The target is a bacterial glutaredoxin domain-containing protein.

Target sequence: MSKVTMYVKDGCPYCAAARKHFTEEGYEITEINVPKTPGAREKMLELSGGKSMVPVIVAEDGTVTVGFGGG

Starting binder sequence: SLEEWEFIVEWRDRETGKVWIWRARVIREGDRWTVEMIDGDDGEEYVGPYSIRALSPNMTPEEAIREVLRKVHHDAIRLIRIR

A model of the two together, with the target as the first chain:
């Protein structure tokens, strides 16, 4: 089963869309609620290269994507 | 050239029925529109980016917000331009 970690926050519509996408693709999703998880904001900023944005999506191979959809 | 706008956006999550009121930043670069949102003035993380191409040469920032929300299965209820 493929795995993905998502840094998110409550009310984020693009995070909800990402969750739907990865669920439909059969992924095991780990969500980290950034405002509610001590240390998570610092980790998110490290992964995103300093971008204070959600979602930050981390694939098993270490690929980091900031944002979801559009384009 | 780069143009920016700010809105208060009220929208409904279509799946849960929950209504949210957030501030949106809309950015236009040529025919590319980007919509980023943040919960009030105190939020620390923007939600985004989500970008779309202009659907017409006369597209407005209100239309950009509505289209982005539609694409992520949310319904815009009310838009108030503040800047």
């Amino acid at each position: 089963m493929s795995k993905v970690t998502m840094y998110v926050k409550d009310g984020c519509p693009y995070c909800a869309a990402a969750r739907k996408h990865f669920t439909e693709e059969g992924y095991e999703i780990t969500e980290i609620n950034v405002p509610k998880t001590p240390g998570a904001r610092e980790k998110m900023l490290e992964l995103s290269g300093g971008k204070s944005m959600v979602p930050v999506i981390v694939a098993e191979d270490g690929t980091v994507t900031v944002g979801f959809g559009g384009g | 050239s780069l143009e920016e706008w700010e809105f208060i956006v009220e929208w409904r999550d279509r799946e849960t029925g929950k209504v949210w009121i957030w501030r949106a930043r809309v950015i236009r670069e040529g025919d590319r529109w980007t919509v980023e949102m943040i919960d009030g003035d105190d939020g620390e993380e923007y939600v985004g980016p989500y970008s779309i191409r202009a659907l017409s040469p006369n597209m407005t920032p209100e239309e950009a917000i509505r289209e982005v929300l539609r694409k992520v299965h949310h319904d815009a209820i009310r838009l108030i331009r503040i800047r």

All structures and binding effects described here were computed, not measured.

With Glu45Arg, the binder's predicted affinity fell. Glu45, on the binder's fourth strand, had lain against target Lys9, Val34, Met44 and Val54 and formed salt bridges with Lys9 and Arg41. Arginine brought a positive charge close to those same basic residues, probably turning attraction into repulsion. The starting design remained the parent sequence.

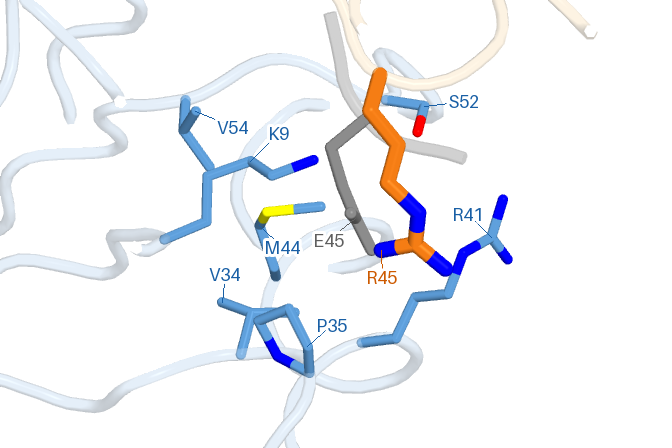
Glu45Arg near target Lys9 and Arg41, with the old side chain gray, the new one orange and target residues blue. Only one of the repeated predictions is pictured each time, with dashes for its possible hydrogen bonds; a bond that most other predictions lack is treated as absent in the text.

Tyr46Phe was predicted to make binding weaker. Both rings touched target Met53, and both residues made backbone hydrogen bonds with Ser52 and Val54. The contacts did not explain the cost of removing the hydroxyl, and the tyrosine stayed.

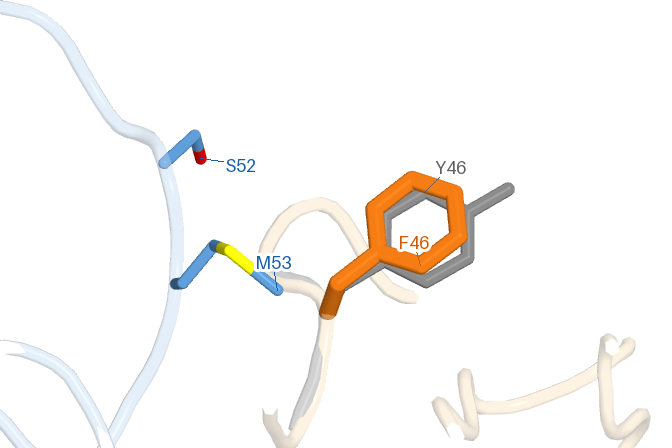
Tyr46Phe beside target Ser52 and Met53.

The call for Val47Lys was a large drop in predicted binding. Valine had rested against target Cys12 and Tyr14, whereas the variant could not be placed reliably on the target. A long, charged side chain was probably a poor substitute in this snug, largely nonpolar spot.

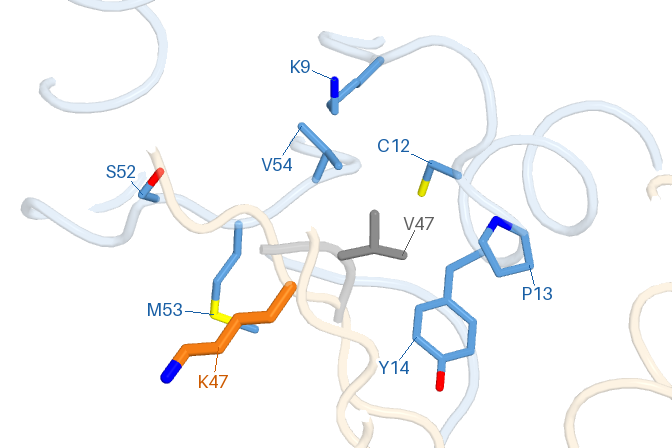
Val47Lys near target Cys12 and Tyr14.

When the binder carried Gly48Ser, its modelled affinity held about steady. Glycine had made a backbone hydrogen bond with target Val54. Serine also bonded to that backbone and touched Tyr14 and Val54, but binder residues 44 and 45 lost hydrogen bonds. Gains and losses may have cancelled, and the mutation was not kept.

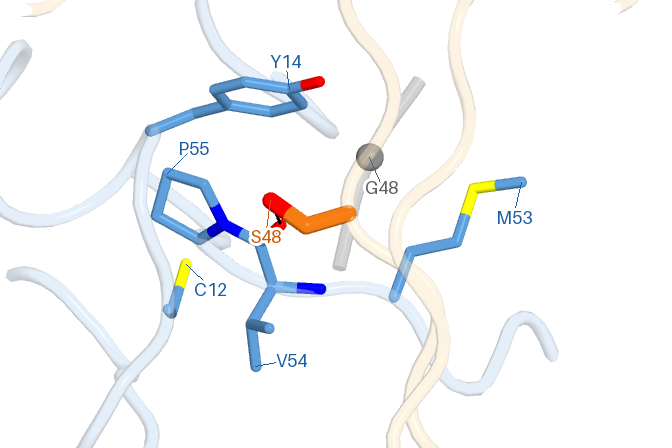
Gly48Ser beside target Tyr14 and Val54.

Glu36Val/Met37Lys/Tyr50Ile made predicted binding far weaker. On the binder's third strand, Glu36 had touched target Met53, and Met37 had covered Pro13 and Tyr14. Tyr50, on the fourth, had spanned Tyr14, Phe68, Gly69 and Gly70. No dependable binding arrangement emerged, and the blame could not be assigned to any single mutation.

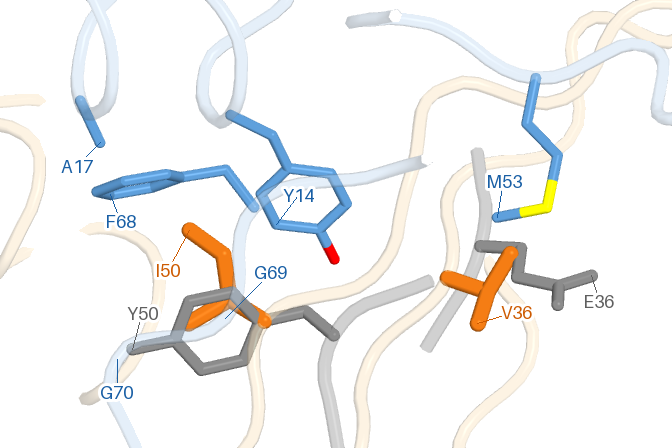
Tyr50Ile and Glu36Val near target Tyr14, Met53 and Phe68.

For Glu15Ile/Val47Ser/Ile52Gln, computed binding was sharply down. Binder Glu15, in a loop, had no consistent contact, and Ile52 only grazed target Gly71. The model again found no convincing complex. Losing Val47's nonpolar contact with target Cys12 and Tyr14 was a plausible cause, given the lysine result, although this variant did not isolate it.

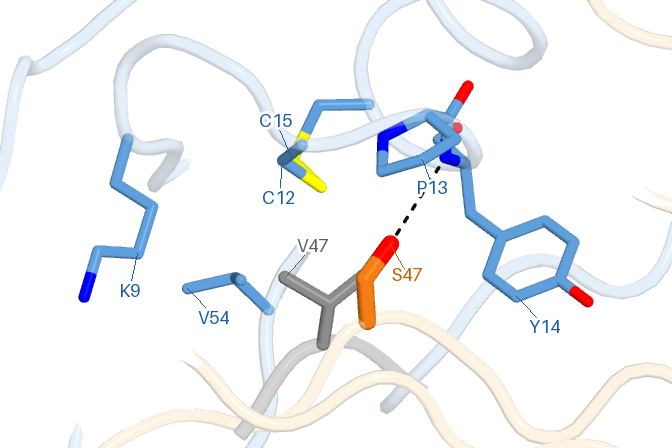
Val47Ser near target Cys12 and Tyr14.

With Trp11Tyr/Tyr50Trp/His73Gly, predicted affinity stayed about level. Tyr11, on the binder's first strand, kept the contact with target Pro13 and added a hydrogen bond to the Gly11 backbone. Trp50 retained the old ring's partners and also reached Ala17, while Gly73 gave up the histidine's contact with Lys20. A level result could have concealed opposing effects, and the parent sequence was unchanged.

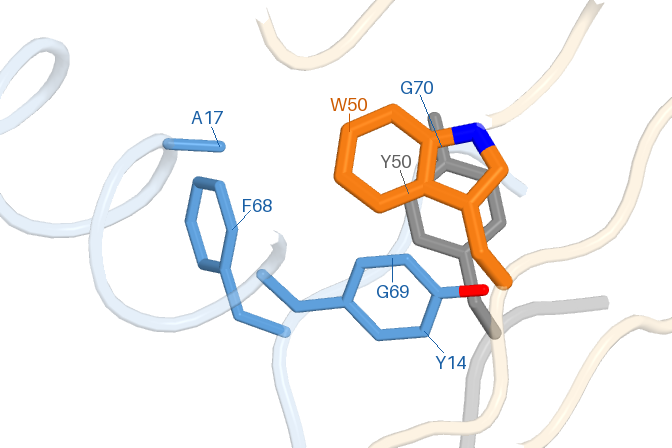
Tyr50Trp against target Tyr14, Ala17 and Phe68.

Trp11Tyr alone was predicted to strengthen binding. Like tryptophan, tyrosine lay against target Pro13, but it also hydrogen-bonded to the backbone of Gly11, probably through its hydroxyl. Binder Leu69 came into contact with Pro13 as well. This variant became the parent sequence, and its advantage suggested that the other two mutations in the preceding variant had together offset a gain.

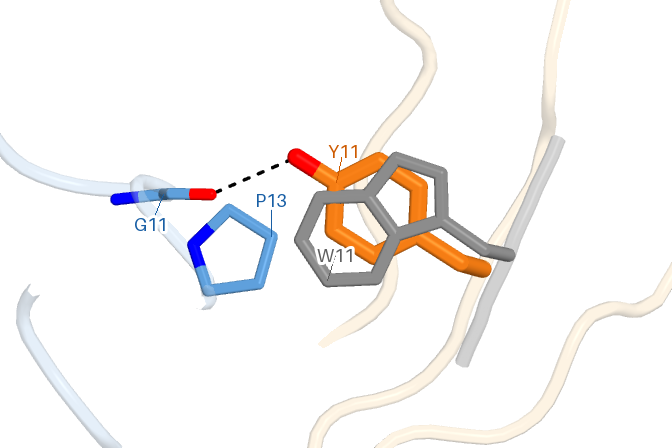
Trp11Tyr beside target Gly11 and Pro13.

The prediction for Arg32Gln/Glu44Tyr/Tyr50Ile was reduced binding. Gln32 lost the arginine's hydrogen bond to the backbone of target Gly71. Tyr44 traded a salt bridge with Arg41 for contact with Lys9, Val34, Pro35 and Arg41. Ile50 still touched Tyr14 and Gly69 but no longer Phe68 or Gly70. The new aromatic contacts apparently did not cover the combined losses.

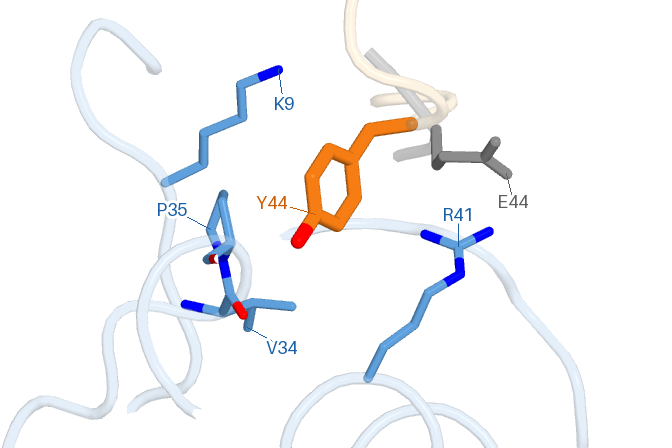
Glu44Tyr among target Lys9, Val34, Pro35 and Arg41.

Once the binder carried His74Tyr, its expected affinity declined. This fifth-strand position touched target Pro13 with either ring, but binder Met37 lost its own contact with that proline. The larger ring may have disturbed the fit around Pro13 without gaining a new partner, so histidine was retained.

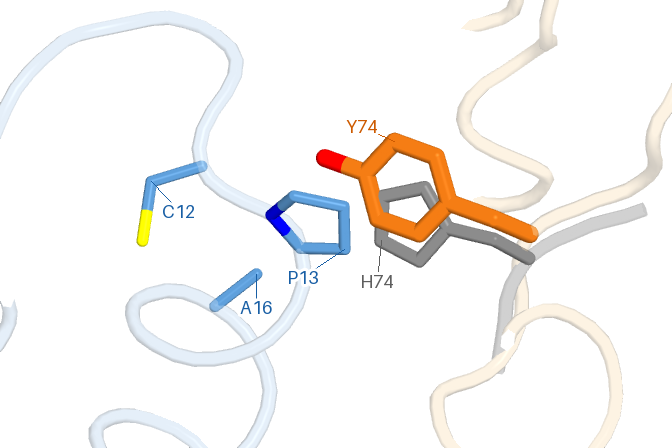
His74Tyr beside target Pro13.

Tyr50Ser made modelled binding weaker. Serine kept the contact with target Tyr14 but could not reach Phe68, Gly69 or Gly70, and binder Val35 lost its hydrogen bond to Tyr14. Glycines leave the backbone exposed, so a broad aromatic ring probably covered this stretch better than a small side chain could.

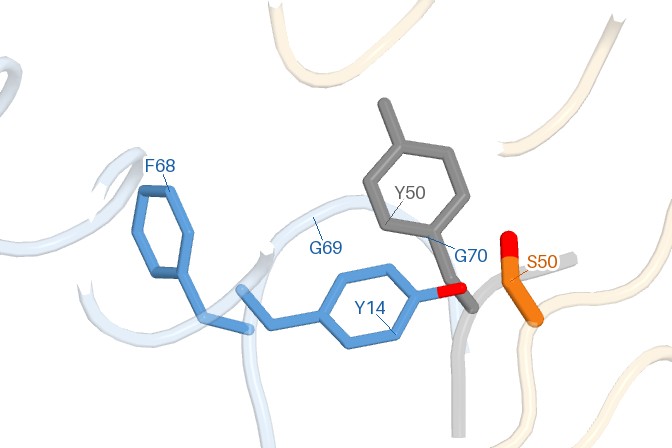
Tyr50Ser near target Tyr14, Phe68, Gly69 and Gly70.

For Glu45Lys/Tyr50Ile/Val72Arg, predicted binding fell steeply. Lys45 lost the salt bridges to target Lys9 and Arg41 and merely brushed Ser52. Ile50 again gave up Phe68 and Gly70. Arg72, on the binder's helix, kept valine's contacts with Pro13, Tyr14 and Ala17 but put a charge on that mostly nonpolar patch. Any of these could have contributed, and the charge reversal echoed Glu45Arg.

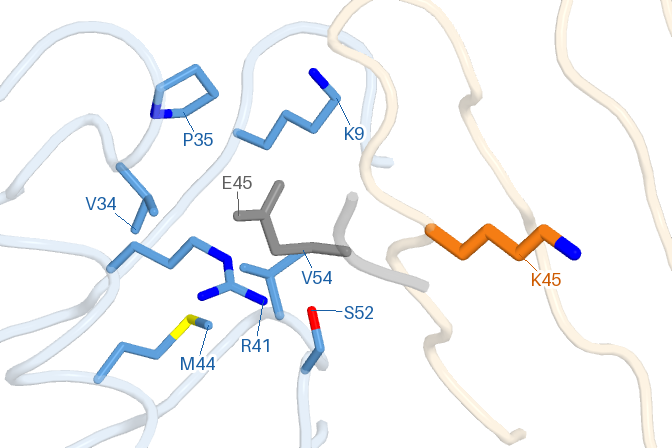
Glu45Lys near target Lys9, Arg41 and Ser52.

With Asp13Lys/Glu44Arg/Glu45Trp, computed affinity decreased. Binder Lys13 sat near the like charge of target Arg19, and both fourth-strand mutations removed salt bridges. Trp45 did settle among target Lys9, Val34, Pro35, Arg41, Met44 and Val54, so this pocket could accommodate a large ring in the model. Even so, the added positive charge probably suited the basic surface poorly, and the variant was set aside.

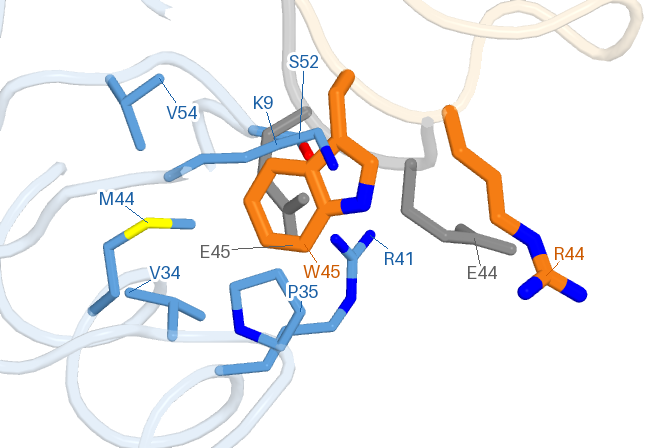
Glu45Trp and Glu44Arg near target Lys9, Val34, Arg41 and Met44.

Met37Arg was expected to weaken binding. Methionine had rested on target Pro13, whereas arginine lost that contact and brought its charge near Lys9. Binder Trp22 also lost touch with Lys9 and Gly11, although it gained Pro13. Repulsion and disturbed packing were both plausible causes.

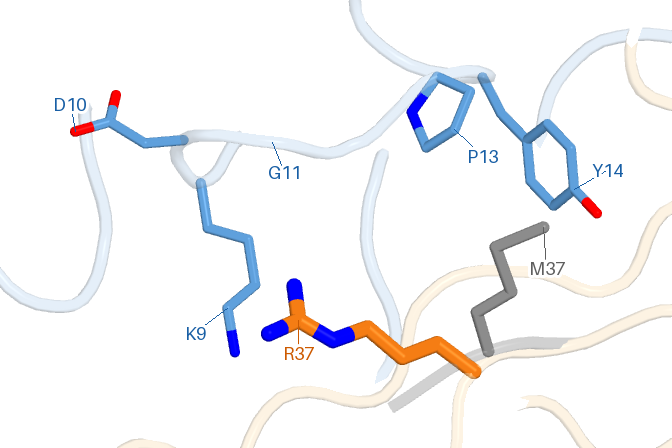
Met37Arg near target Lys9 and Pro13.

The call for Asp39Ala/Tyr46Trp/Pro49Asp was an increase in predicted binding. Ala39 sat against target Lys9, which the aspartate had only grazed, while Asp49 made just glancing contacts in place of proline's firmer one with Met53. Trp46 left Met53 for the pocket of Lys9, Val34, Arg41, Met44 and Val54, much of it previously occupied by binder Glu45. Meanwhile, binder Val47 took over the backbone pairing with target Ser52. The fourth strand appeared to have slipped by one residue, though no single mutation could be credited. All three entered the parent sequence.

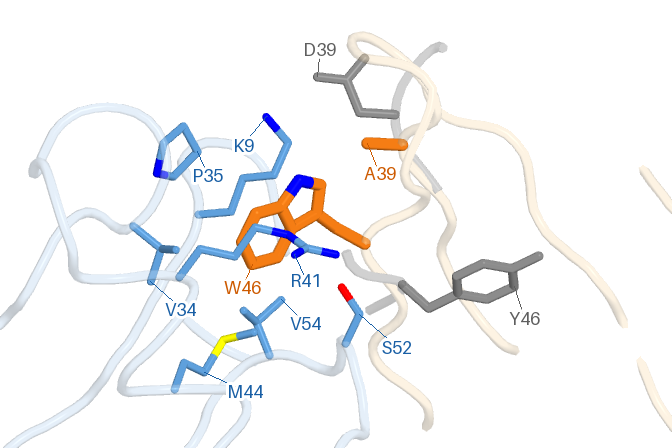
Tyr46Trp and Asp39Ala near target Lys9, Val34, Arg41, Met44 and Val54.

When the binder carried Leu69Ala, its predicted affinity dropped. Leucine had reached from the helix to target Pro13, and alanine made no lasting contact. Binder Tyr11 also lost its hydrogen bond to target Gly11, although Trp22 gained one. Leucine may therefore have both covered the proline and helped position Tyr11, and it was kept.

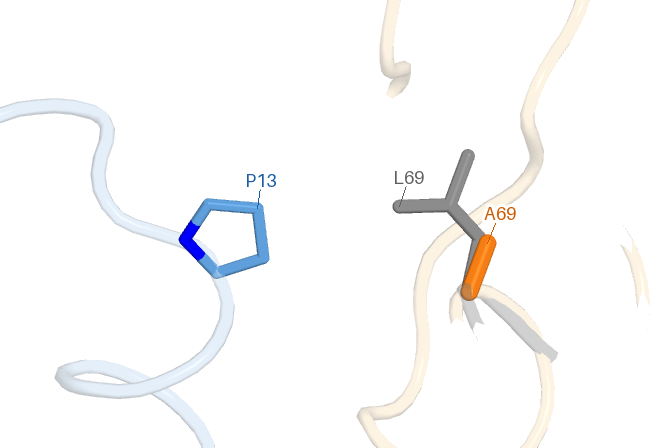
Leu69Ala near target Pro13.

Gly48Asn made computed binding weaker. In this parent sequence, the glycine only skimmed target Tyr14 and Val54. Asparagine pressed against Cys12 and Tyr14, and binder Trp46 lost contact with Arg41. Serine had been tolerated before the strand moved, so the larger polar group, the new strand position or both may have been responsible.

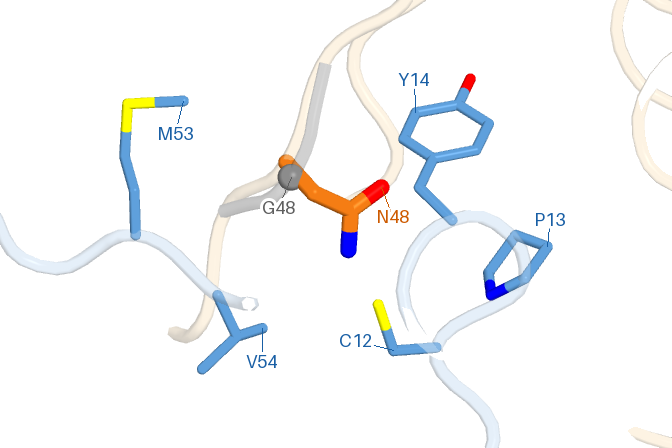
Gly48Asn beside target Cys12, Tyr14 and Val54.

For Trp46Tyr, predicted binding was up by a large margin. This restored the original residue, but in its new setting. Tyrosine stayed in the pocket against target Lys9, Val34, Met44 and Val54, exchanging the Arg41 contact for Pro35, which binder Asp41 now touched too. The smaller ring probably fitted better, and the result implied that tryptophan was not needed to hold the shifted strand. This variant became the parent sequence.

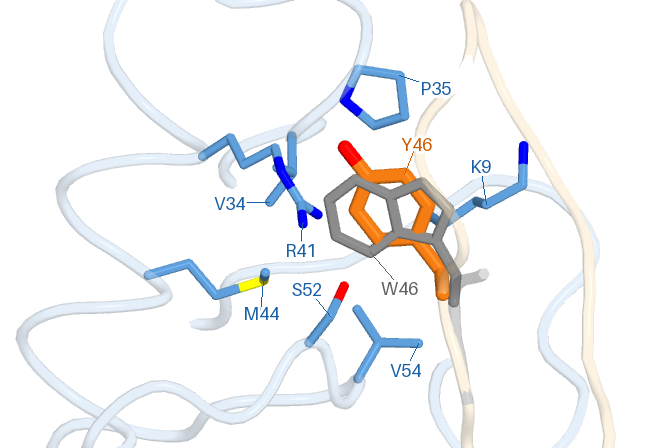
Trp46Tyr among target Lys9, Val34, Pro35, Met44 and Val54.

With Val35Phe, modelled affinity fell a long way. Val35, on the binder's third strand, had formed a hydrogen bond to target Tyr14 through its backbone. Phenylalanine lost that bond and made only faint contact. Its bulk may have displaced the strand or the target's ring, and the mutation was not kept.

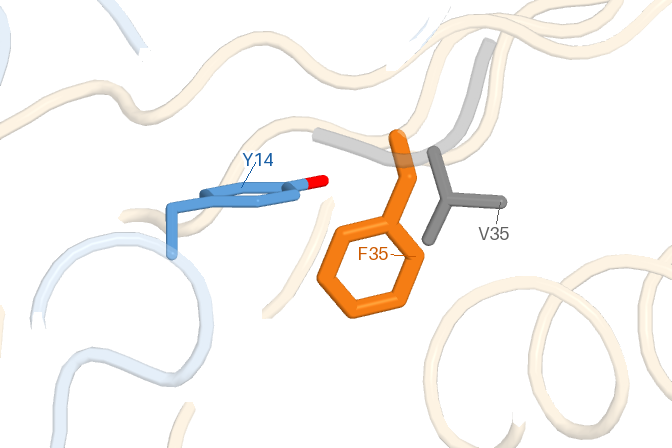
Val35Phe beside target Tyr14.

The best design overall was thus the Trp46Tyr variant, which differed from the start by Trp11Tyr/Asp39Ala/Pro49Asp. It had a confidently modelled interface and was predicted to bind far better than the starting design.

Final binder sequence: SLEEWEFIVEYRDRETGKVWIWRARVIREGDRWTVEMIAGDDGEEYVGDYSIRALSPNMTPEEAIREVLRKVHHDAIRLIRIR

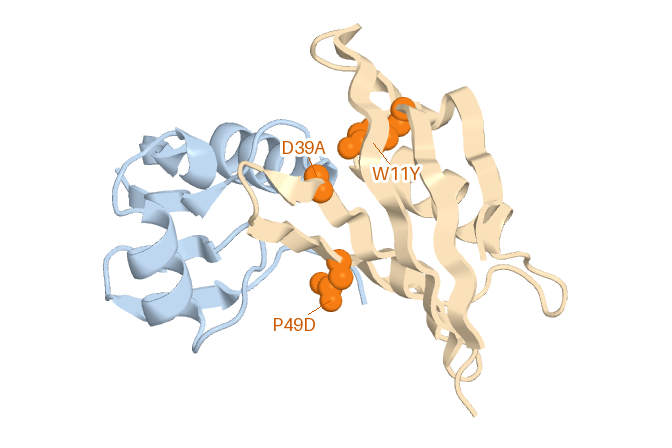
The final complex, with the target pale blue, the binder pale orange and side chains that differ from the start shown as orange spheres.

Taken together, the predictions favored a binder whose fourth strand paired with the target's backbone, through Val47 at target Ser52 and Val54 and through Ser51 at Gly71. They favored an aromatic side chain in the pocket of target Lys9, Val34, Pro35, Met44 and Val54, where binder Tyr46 did much better than tryptophan. Acidic residues suited the pocket's basic rim, with binder Asp41 meeting target Lys9 and binder Glu44 meeting target Arg41.

Around target Pro13 and Tyr14, the predictions favored close, mostly nonpolar cover from binder Met37, Leu69, Val72 and His74, along with a tyrosine at binder position 11 that could hydrogen-bond to target Gly11. Binder position 50 was best served by a broad ring lying across target Tyr14, Gly69 and Gly70. The changes they disfavored were positive charge near target Lys9 and Arg41, charged or polar replacements for binder Val47, extra bulk at binder positions 35 and 74, asparagine at 48, and small side chains at 50 and 69.